# Designing a nanobody against an SPFH domain-containing protein

The target is an SPFH domain-containing protein from Reichenbachiella sp., and the sequence used here may be a single domain of it. The binder is a nanobody (VHH) of 125 residues.

Target sequence: MQRITIQEGTIGLVFRNGEFSRTISEGTYWIFPFETVVQFEKDNRVGAHPVSDAWVQKRIQAVHQSLLSK

Starting nanobody: QVQLQESGGGLVQAGGSLRLSCAASGHTFSIDEIGWFRQAPGKEREFVGAIEWIGGGTSYADSVKDRFTISRDNAKNTVYLEMNNLKPEDTAVYYCAALVLIRISPGYVTLKLYWGQGTQVTVSS

Modelled complex:
Amino acid sequence: MQRITIQEGTIGLVFRNGEFSRTISEGTYWIFPFETVVQFEKDNRVGAHPVSDAWVQKRIQAVHQSLLSK
Amino acid sequence: QVQLQESGGGLVQAGGSLRLSCAASGHTFSIDEIGWFRQAPGKEREFVGAIEWIGGGTSYADSVKDRFTISRDNAKNTVYLEMNNLKPEDTAVYYCAALVLIRISPGYVTLKLYWGQGTQVTVSS
């Protein structure tokens, strides 16, 4: 288990055994070793527009898959 | 931190060509991918294409496929967007963006997106 802190103005996406599990907002959380967290910081200008979100989401999935295969 | 500076925009006739540059500085070793986007007045920002920082794999929006080429000069930390056979509908402010990956601990990563200030491309008929 590891303790992580999601900062105000950011969100964390938690994946469990290769599948999206939940979104976490600011706060401190305990994360299991089989969970993966991808955080977006405030300086990421992920707009509400689907095109720019889709690009970032595609890279999130690729990064998540890379972590699973290790 | 990563800073991006676009250059190479301007006015060009339809059917012409233009090469944009995106110079990256700062912690460039953390860059995962560089993307190109464009935004025409009154429209939403549109994905144009991207290049992986390591490996150089490219992808493109269907609207620009076979006309635009993205490449990277590793020695200069610069990504290029070569635009050929330009059309009036390609008129927009073009932005480059860096997707930075920061690994905090095993299984915990942060993605951060840095934007350049944009360069204007105008294609006249």
């Amino acid at each position: 288990m590891q303790r992580i802190t999601i900062q105000e103005g950011t969100i964390g996406l938690v994946f469990r055994n290769g599948e999206f599990s939940r979104t976490i907002s600011e706060g401190t959380y305990w994360i299991f070793p089989f969970e993966t967290v991808v955080q977006f910081e405030k300086d990421n200008r992920v707009g509400a527009h689907p095109v720019s979100d889709a690009w970032v989401q595609k890279r999130i999935q690729a990064v998540h898959q890379s972590l699973l295969s290790k | 931190q990563v800073q991006l500076q676009e250059s190479g925009g301007g006015l060009v006739q339809a059917g012409g060509s233009l090469r944009l540059s995106c110079a990256a500085s700062g912690h460039t070793f953390s860059i995962d991918e560089i993307g190109w986007f464009r935004q025409a007045p009154g429209k939403e920002r549109e994905f144009v294409g991207a290049i992986e920082w390591i490996g150089g794999g490219t992808s493109y929006a269907d609207s620009v496929k076979d006309r635009f080429t993205i490449s990277r000069d590793n020695a200069k930390n610069t990504v290029y967007l070569e635009m050929n056979n330009l059309k009036p509908e390609d008129t927009a402010v073009y932005y480059c963006a860096a997707l930075v990956l920061i690994r905090i601990s095993p299984g915990y990563v942060t993605l951060k997106l840095y934007w350049g200030q944009g360069t204007q491309v105008t294609v006249s008929s």

Numbering runs sequentially along each chain and follows no antibody scheme. All structures and outcomes here are computer predictions, so real binding may differ.

The site combines strands and a helix. Target residues V37 and Q39 lie along a strand whose backbone hydrogen-bonds to the nanobody's CDR3, with Q2 and I4 on a nearby strand. The helical part presents W55, R59, I60, V63 and L67. In the starting design, W55 meets hydrophobic binder side chains, while R59 forms salt bridges with binder D32, E33 and E52.

Each mutant is built on and compared with the baseline, the best design so far.

## L113V

Shortening L113 to valine in CDR3 leaves predicted affinity about the same. The leucine rests against target W55, whereas valine makes no lasting contact with the target. That contact seems dispensable, perhaps because binder F37, F47, A50 and L99 also surround the tryptophan. The baseline keeps L113.

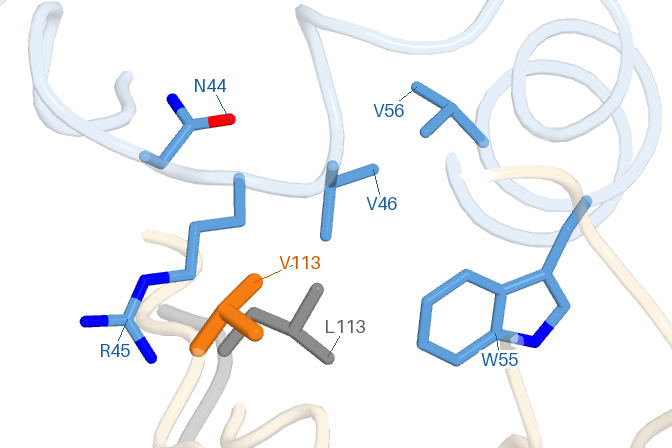
L113V near target V46, W55 and V56, with the old side chain in gray, the new one in orange and target residues in blue. Throughout, dashed lines are the polar contacts of just the one model drawn; some don't hold up in repeat predictions, and the text doesn't count them.

## L113G

With glycine at the same position, the modelled interface deteriorates, and the binder can no longer be placed on the target with confidence. Losing the W55 contact is unlikely to be the whole reason, since valine loses it too. Glycine's flexibility may unsettle the end of CDR3, though an uncertain structure cannot establish this. L113 stays.

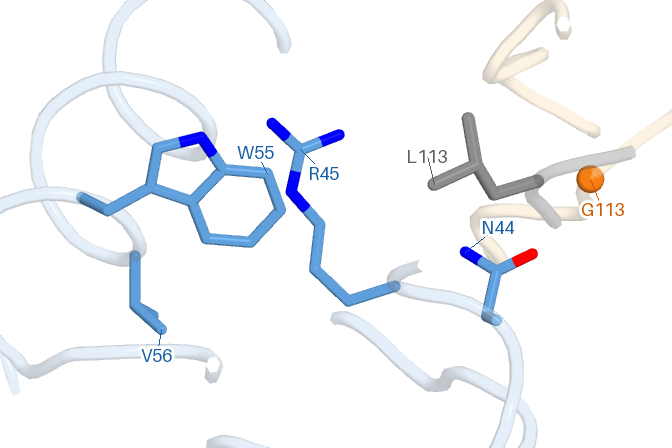
L113G near target N44, R45, W55 and V56.

## Y108F

The CDR3 mutant Y108F is predicted to bind more tightly. Tyrosine lies against target I4, V37 and Q39, and hydrogen-bonds to Q39 and the backbone of T5. Phenylalanine gives up those bonds, keeps the packing and also reaches I6, while binder T110 gains a hydrogen bond to Q39. This largely hydrophobic patch appears to suit a plain ring better than one bearing a hydroxyl. Y108F enters the baseline.

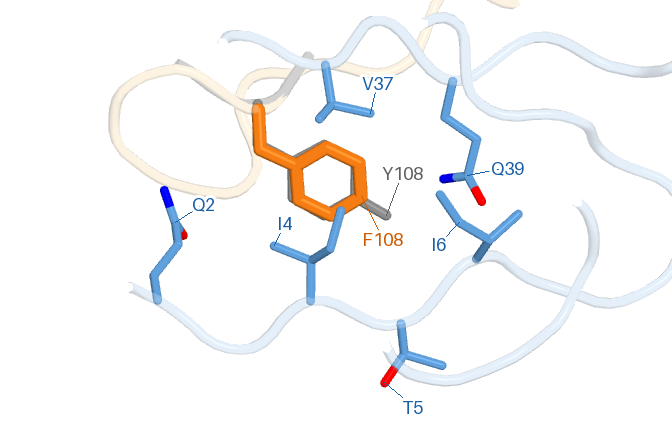
Y108F with target I4, T5, I6, V37 and Q39.

## I34V

Replacing I34 in CDR1 with valine makes no appreciable difference to predicted affinity. Either side chain only grazes target W55, so removing a methyl group changes little at the interface. The baseline retains I34.

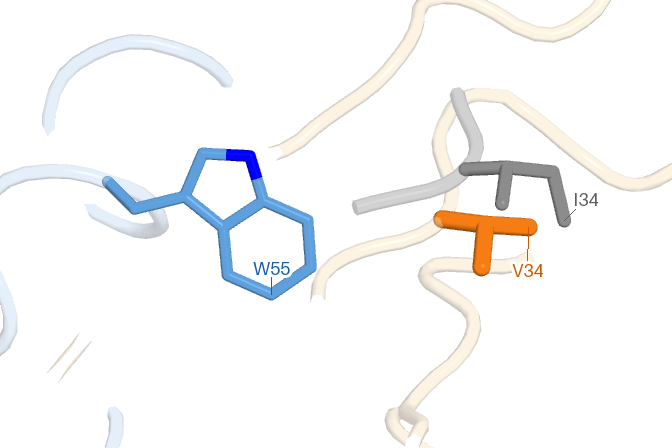
I34V beside target W55.

## I102T and V109A

The modelled interface improves when I102T and V109A are made together in CDR3. Position 102 has no persistent target contact as either isoleucine or threonine. At 109, alanine preserves the backbone hydrogen bonds to target V37 and Q39 and still touches L67, but loses valine's contact with V38. Binder R103 gains a hydrogen bond to target S66.

A smaller side chain at 109 might let the loop settle against the helix, or a polar one at 102 might suit a position away from the target. Their contributions cannot be separated, and both are carried forward.

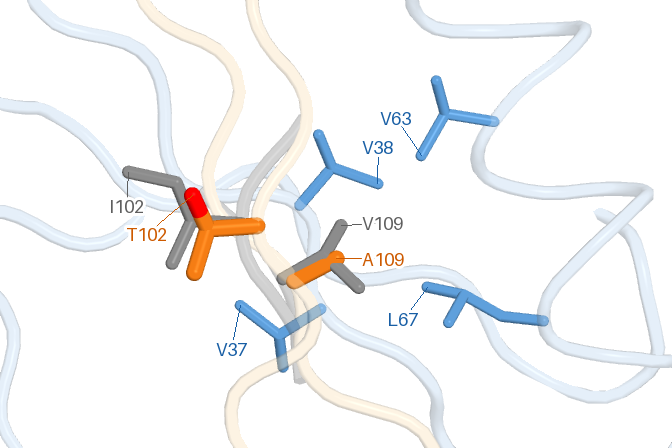
V109A and I102T with target V37, V38, V63 and L67.

## G107V and T110Y

Predicted affinity is lower for the CDR3 pair G107V and T110Y. V107 keeps glycine's backbone bond to target V37 and adds contact with T36. Y110 still lies against Q39 and reaches T10, but lacks threonine's hydrogen bond to Q39.

Elsewhere, target R59 loses its packing with binder E33 and its salt bridge with E52, and the backbone bond from binder P106 to target Q2 disappears. The added bulk may disturb how the loop sits, though either replacement could be responsible. Neither is kept.

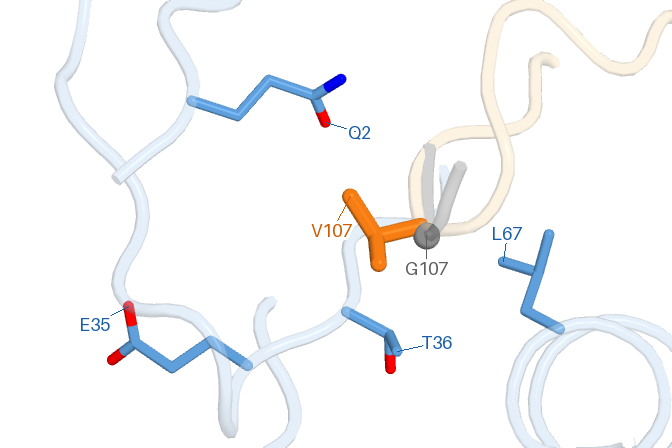
G107V with target Q2, E35, T36 and L67.

## G107N and L111F

Combining G107N with L111F, also in CDR3, gives a mutant that is predicted to bind more weakly. N107 retains the bond to target V37 and adds one to the backbone of E35. L111 sits between strand and helix, against target F40, R59, I60 and V63. Phenylalanine keeps these neighbours and the backbone bond to Q39, and adds V38.

However, the binder shifts on the target, and binder A97, R103 and P106 lose their links to W55, S66 and Q2, respectively. Local gains seem to cost fit elsewhere, although the loss cannot be assigned to one replacement. The baseline is unchanged.

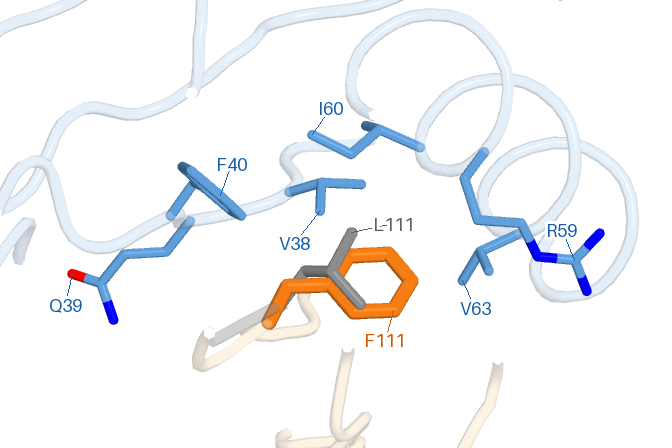
L111F among target V38, F40, R59, I60 and V63.

## K112Y

Tyrosine in place of CDR3 residue K112 lowers predicted affinity. Both side chains lie against target E41, so the contacts alone do not explain the result. Lysine's positive charge may be useful beside the glutamate, even without a salt bridge. K112 is retained.

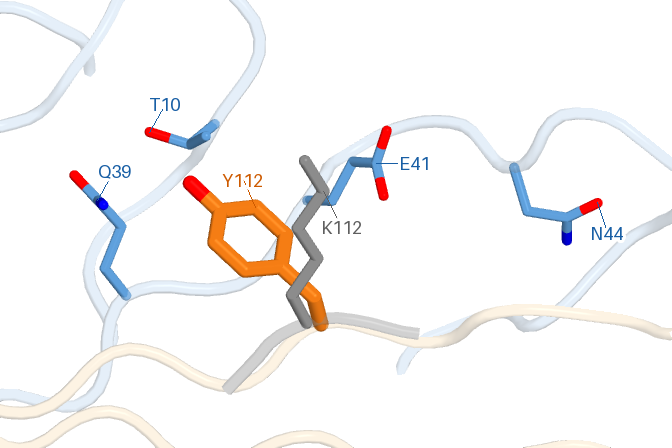
K112Y with target T10, Q39, E41 and N44.

## A50L

When A50 in CDR2 becomes leucine, the modelled interface deteriorates. Alanine fits against target W55, yet the larger leucine hardly reaches it. Binder F47 also loses contact with W55, and the salt bridge from E52 to target R59 breaks. There is probably too little room here for leucine to take alanine's place against the ring. A50 stays.

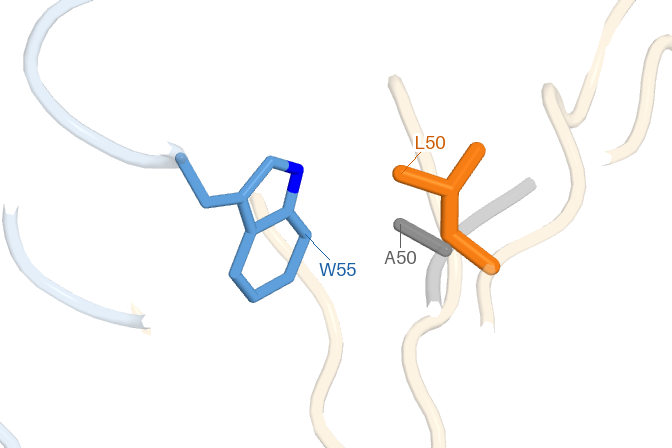
A50L beside target W55.

## L101T

Predicted affinity is higher with L101T in CDR3. Threonine touches target V63, as leucine does. Binder D32 and E52 lose their salt bridges with target R59, although D32 now rests against it, and L111 loses contact with V63.

These changes offer no clear reason for the gain. A smaller, more polar residue may suit this spot, and the lost salt bridges do not appear essential. L101T joins the baseline.

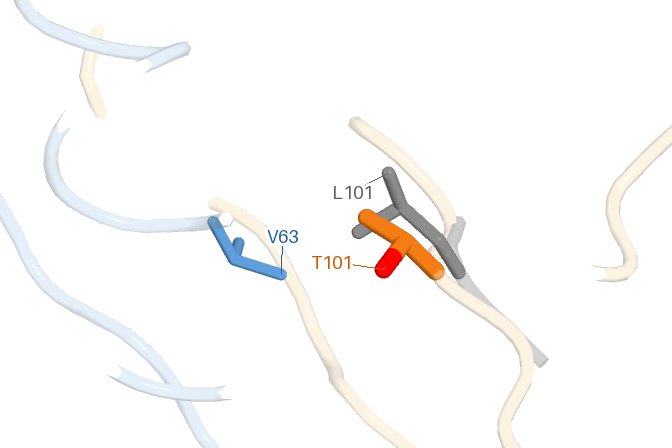
L101T beside target V63.

## L111T

The mutant L111T is predicted to bind far more weakly. Threonine maintains the backbone bond to target Q39 and the contact with F40, but loses leucine's contacts with R59 and I60. It is probably too short and polar to fill the space between strand and helix. The baseline keeps L111.

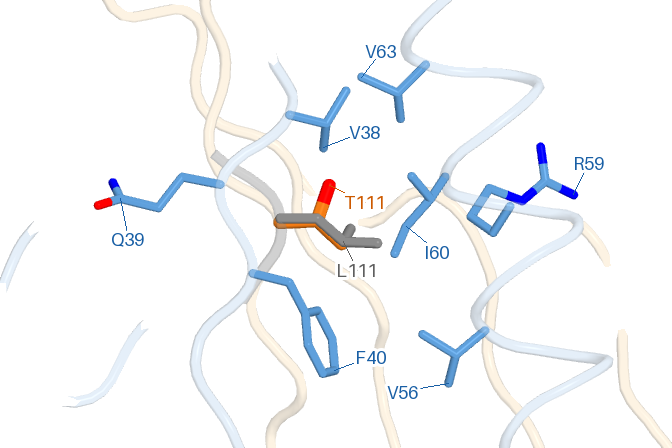
L111T with target Q39, F40, R59 and I60.

## R103S

Cutting CDR3 residue R103 back to serine gives a lower predicted affinity. Arginine hydrogen-bonds to the side chain and backbone of target S66 and lies along S66 and L67. Serine holds no stable contact with the target. A new contact between framework W115 and target H49 apparently does not compensate, and R103 remains.

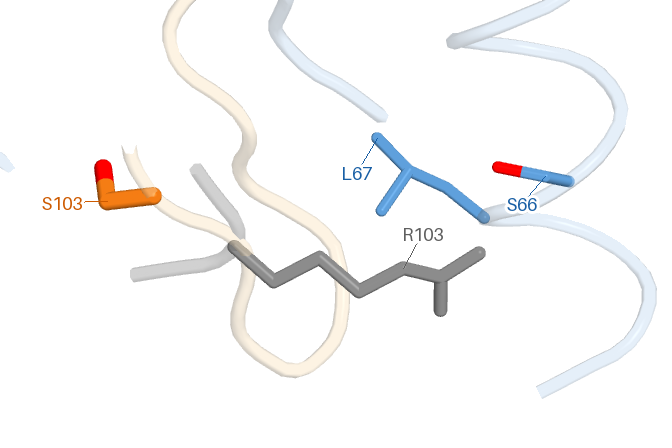
R103S with target S66 and L67.

## R103F

With phenylalanine at 103, predicted affinity is essentially unchanged. The ring cannot form arginine's hydrogen bonds, but it covers target S66 and L67 and extends to K70. Binder T110 loses its packing against Q39. Taken with the serine mutant, this suggests that reaching and covering the end of the helix matters more than charge. The baseline continues with R103.

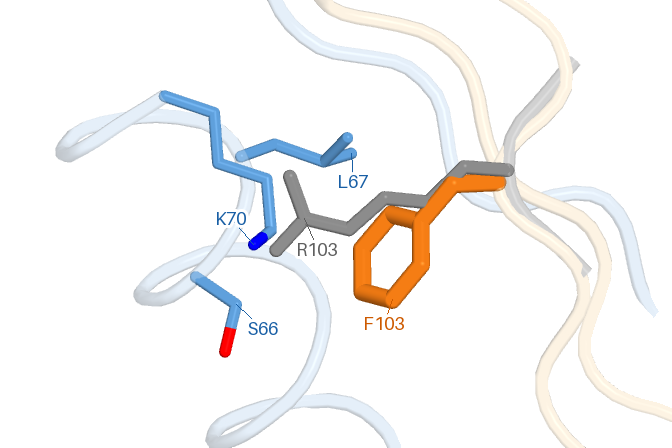
R103F with target S66, L67 and K70.

## S105Y and L111I

The modelled interface deteriorates sharply with S105Y and L111I together in CDR3. Tyrosine trades serine's hydrogen bond to target Q2 for packing against it, and the neighbouring P106 loses its backbone bond to Q2. Isoleucine keeps leucine's contacts and adds target V38 and V63, while binder L99 loses V56.

Either the lost bonds to Q2 or isoleucine's branching close to the backbone could be at fault. A longer list of contacts does not guarantee a better fit, and neither replacement is kept.

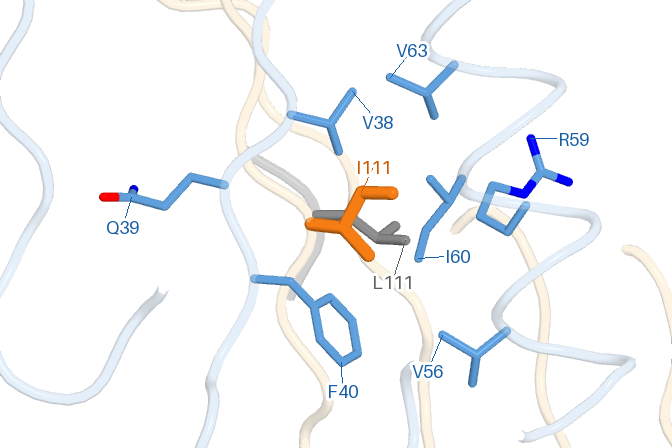
L111I among target V38, F40, R59, I60 and V63.

## L111W

Tryptophan at 111 makes predicted affinity much lower. It keeps the backbone bond to target Q39 and touches V38 and F40, but loses R59 and I60. Binder A97, L99 and T101 also come away from W55, V56 and V63, although D32 regains its salt bridge with R59.

The large ring may hold CDR3 off the helix. With threonine also faring badly, this space seems to need a particular size and shape. L111 stays.

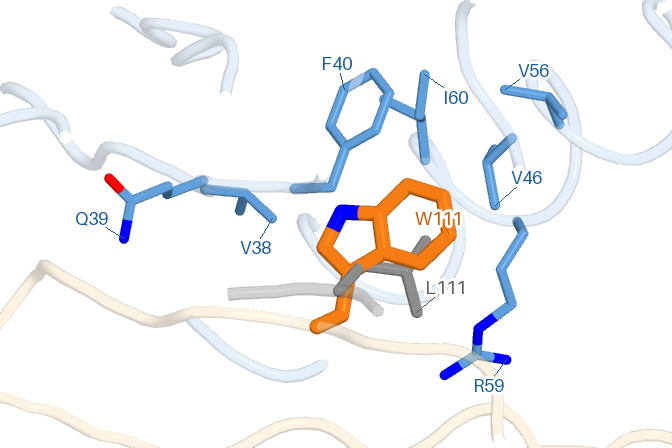
L111W with target V38, F40, R59 and I60.

## T101V

With T101V, the nanobody is predicted to bind much more weakly. Valine has nearly the shape of threonine, with a methyl for the hydroxyl, and still touches target V63. Binder D32 returns from packing against R59 to a salt bridge with it, while A97 loses W55 and T110 loses its packing against Q39.

Since threonine outperforms both leucine and valine, its hydroxyl probably matters, although it makes no hydrogen bond to the target and its role is unexplained. T101 is kept.

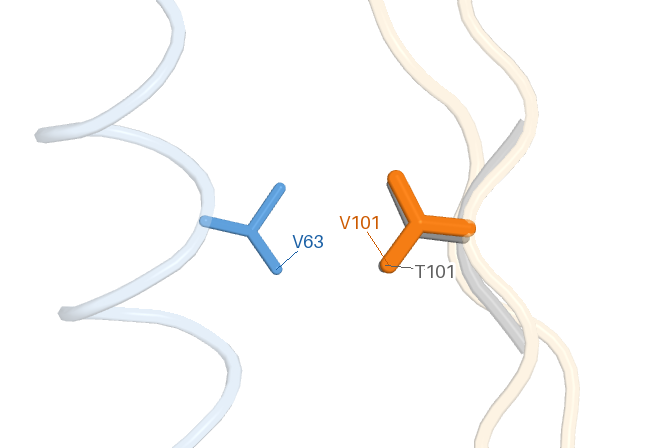
T101V beside target V63.

## The final design

The best design carries L101T, I102T, Y108F and V109A, all in CDR3. It is predicted to bind far more tightly than the starting nanobody, and its interface is modelled with confidence.

Final nanobody: QVQLQESGGGLVQAGGSLRLSCAASGHTFSIDEIGWFRQAPGKEREFVGAIEWIGGGTSYADSVKDRFTISRDNAKNTVYLEMNNLKPEDTAVYYCAALVTTRISPGFATLKLYWGQGTQVTVSS

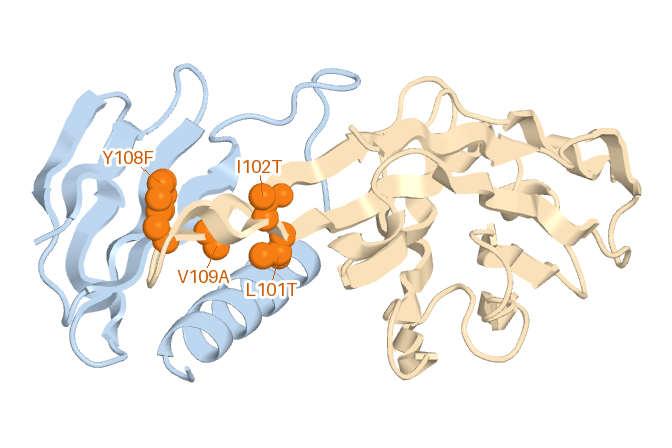
The whole final complex, with the target in pale blue, the binder in pale orange and side chains that differ from the start as orange spheres.

## What this target wants from a binder

The predictions favor a CDR3 that pairs with the target strand at V37 and Q39 through the backbone of positions 107, 109 and 111. Along this stretch, they favor phenylalanine at 108 against target I4, I6 and V37, and leucine at 111 between F40 and the helix. Alanine at 109 is supported only together with T102. Mutants that replace binder G107, S105 or T110 fare worse, though always alongside another replacement.

On the helix, target W55 sits among binder F37, F47, A50, A97 and L99, and R59 keeps its salt bridge with E33. The predictions prefer a small residue at 50, threonine at 101 beside target V63, and a large side chain at 103, arginine or phenylalanine, to cover S66 and L67. Lysine is preferred to tyrosine at 112, next to target E41.

The computed results argue against glycine at 113, leucine at 50, valine at 101, serine at 103, and threonine or tryptophan at 111. They favor a close fit to both strand and helix over extra bulk or extra salt bridges.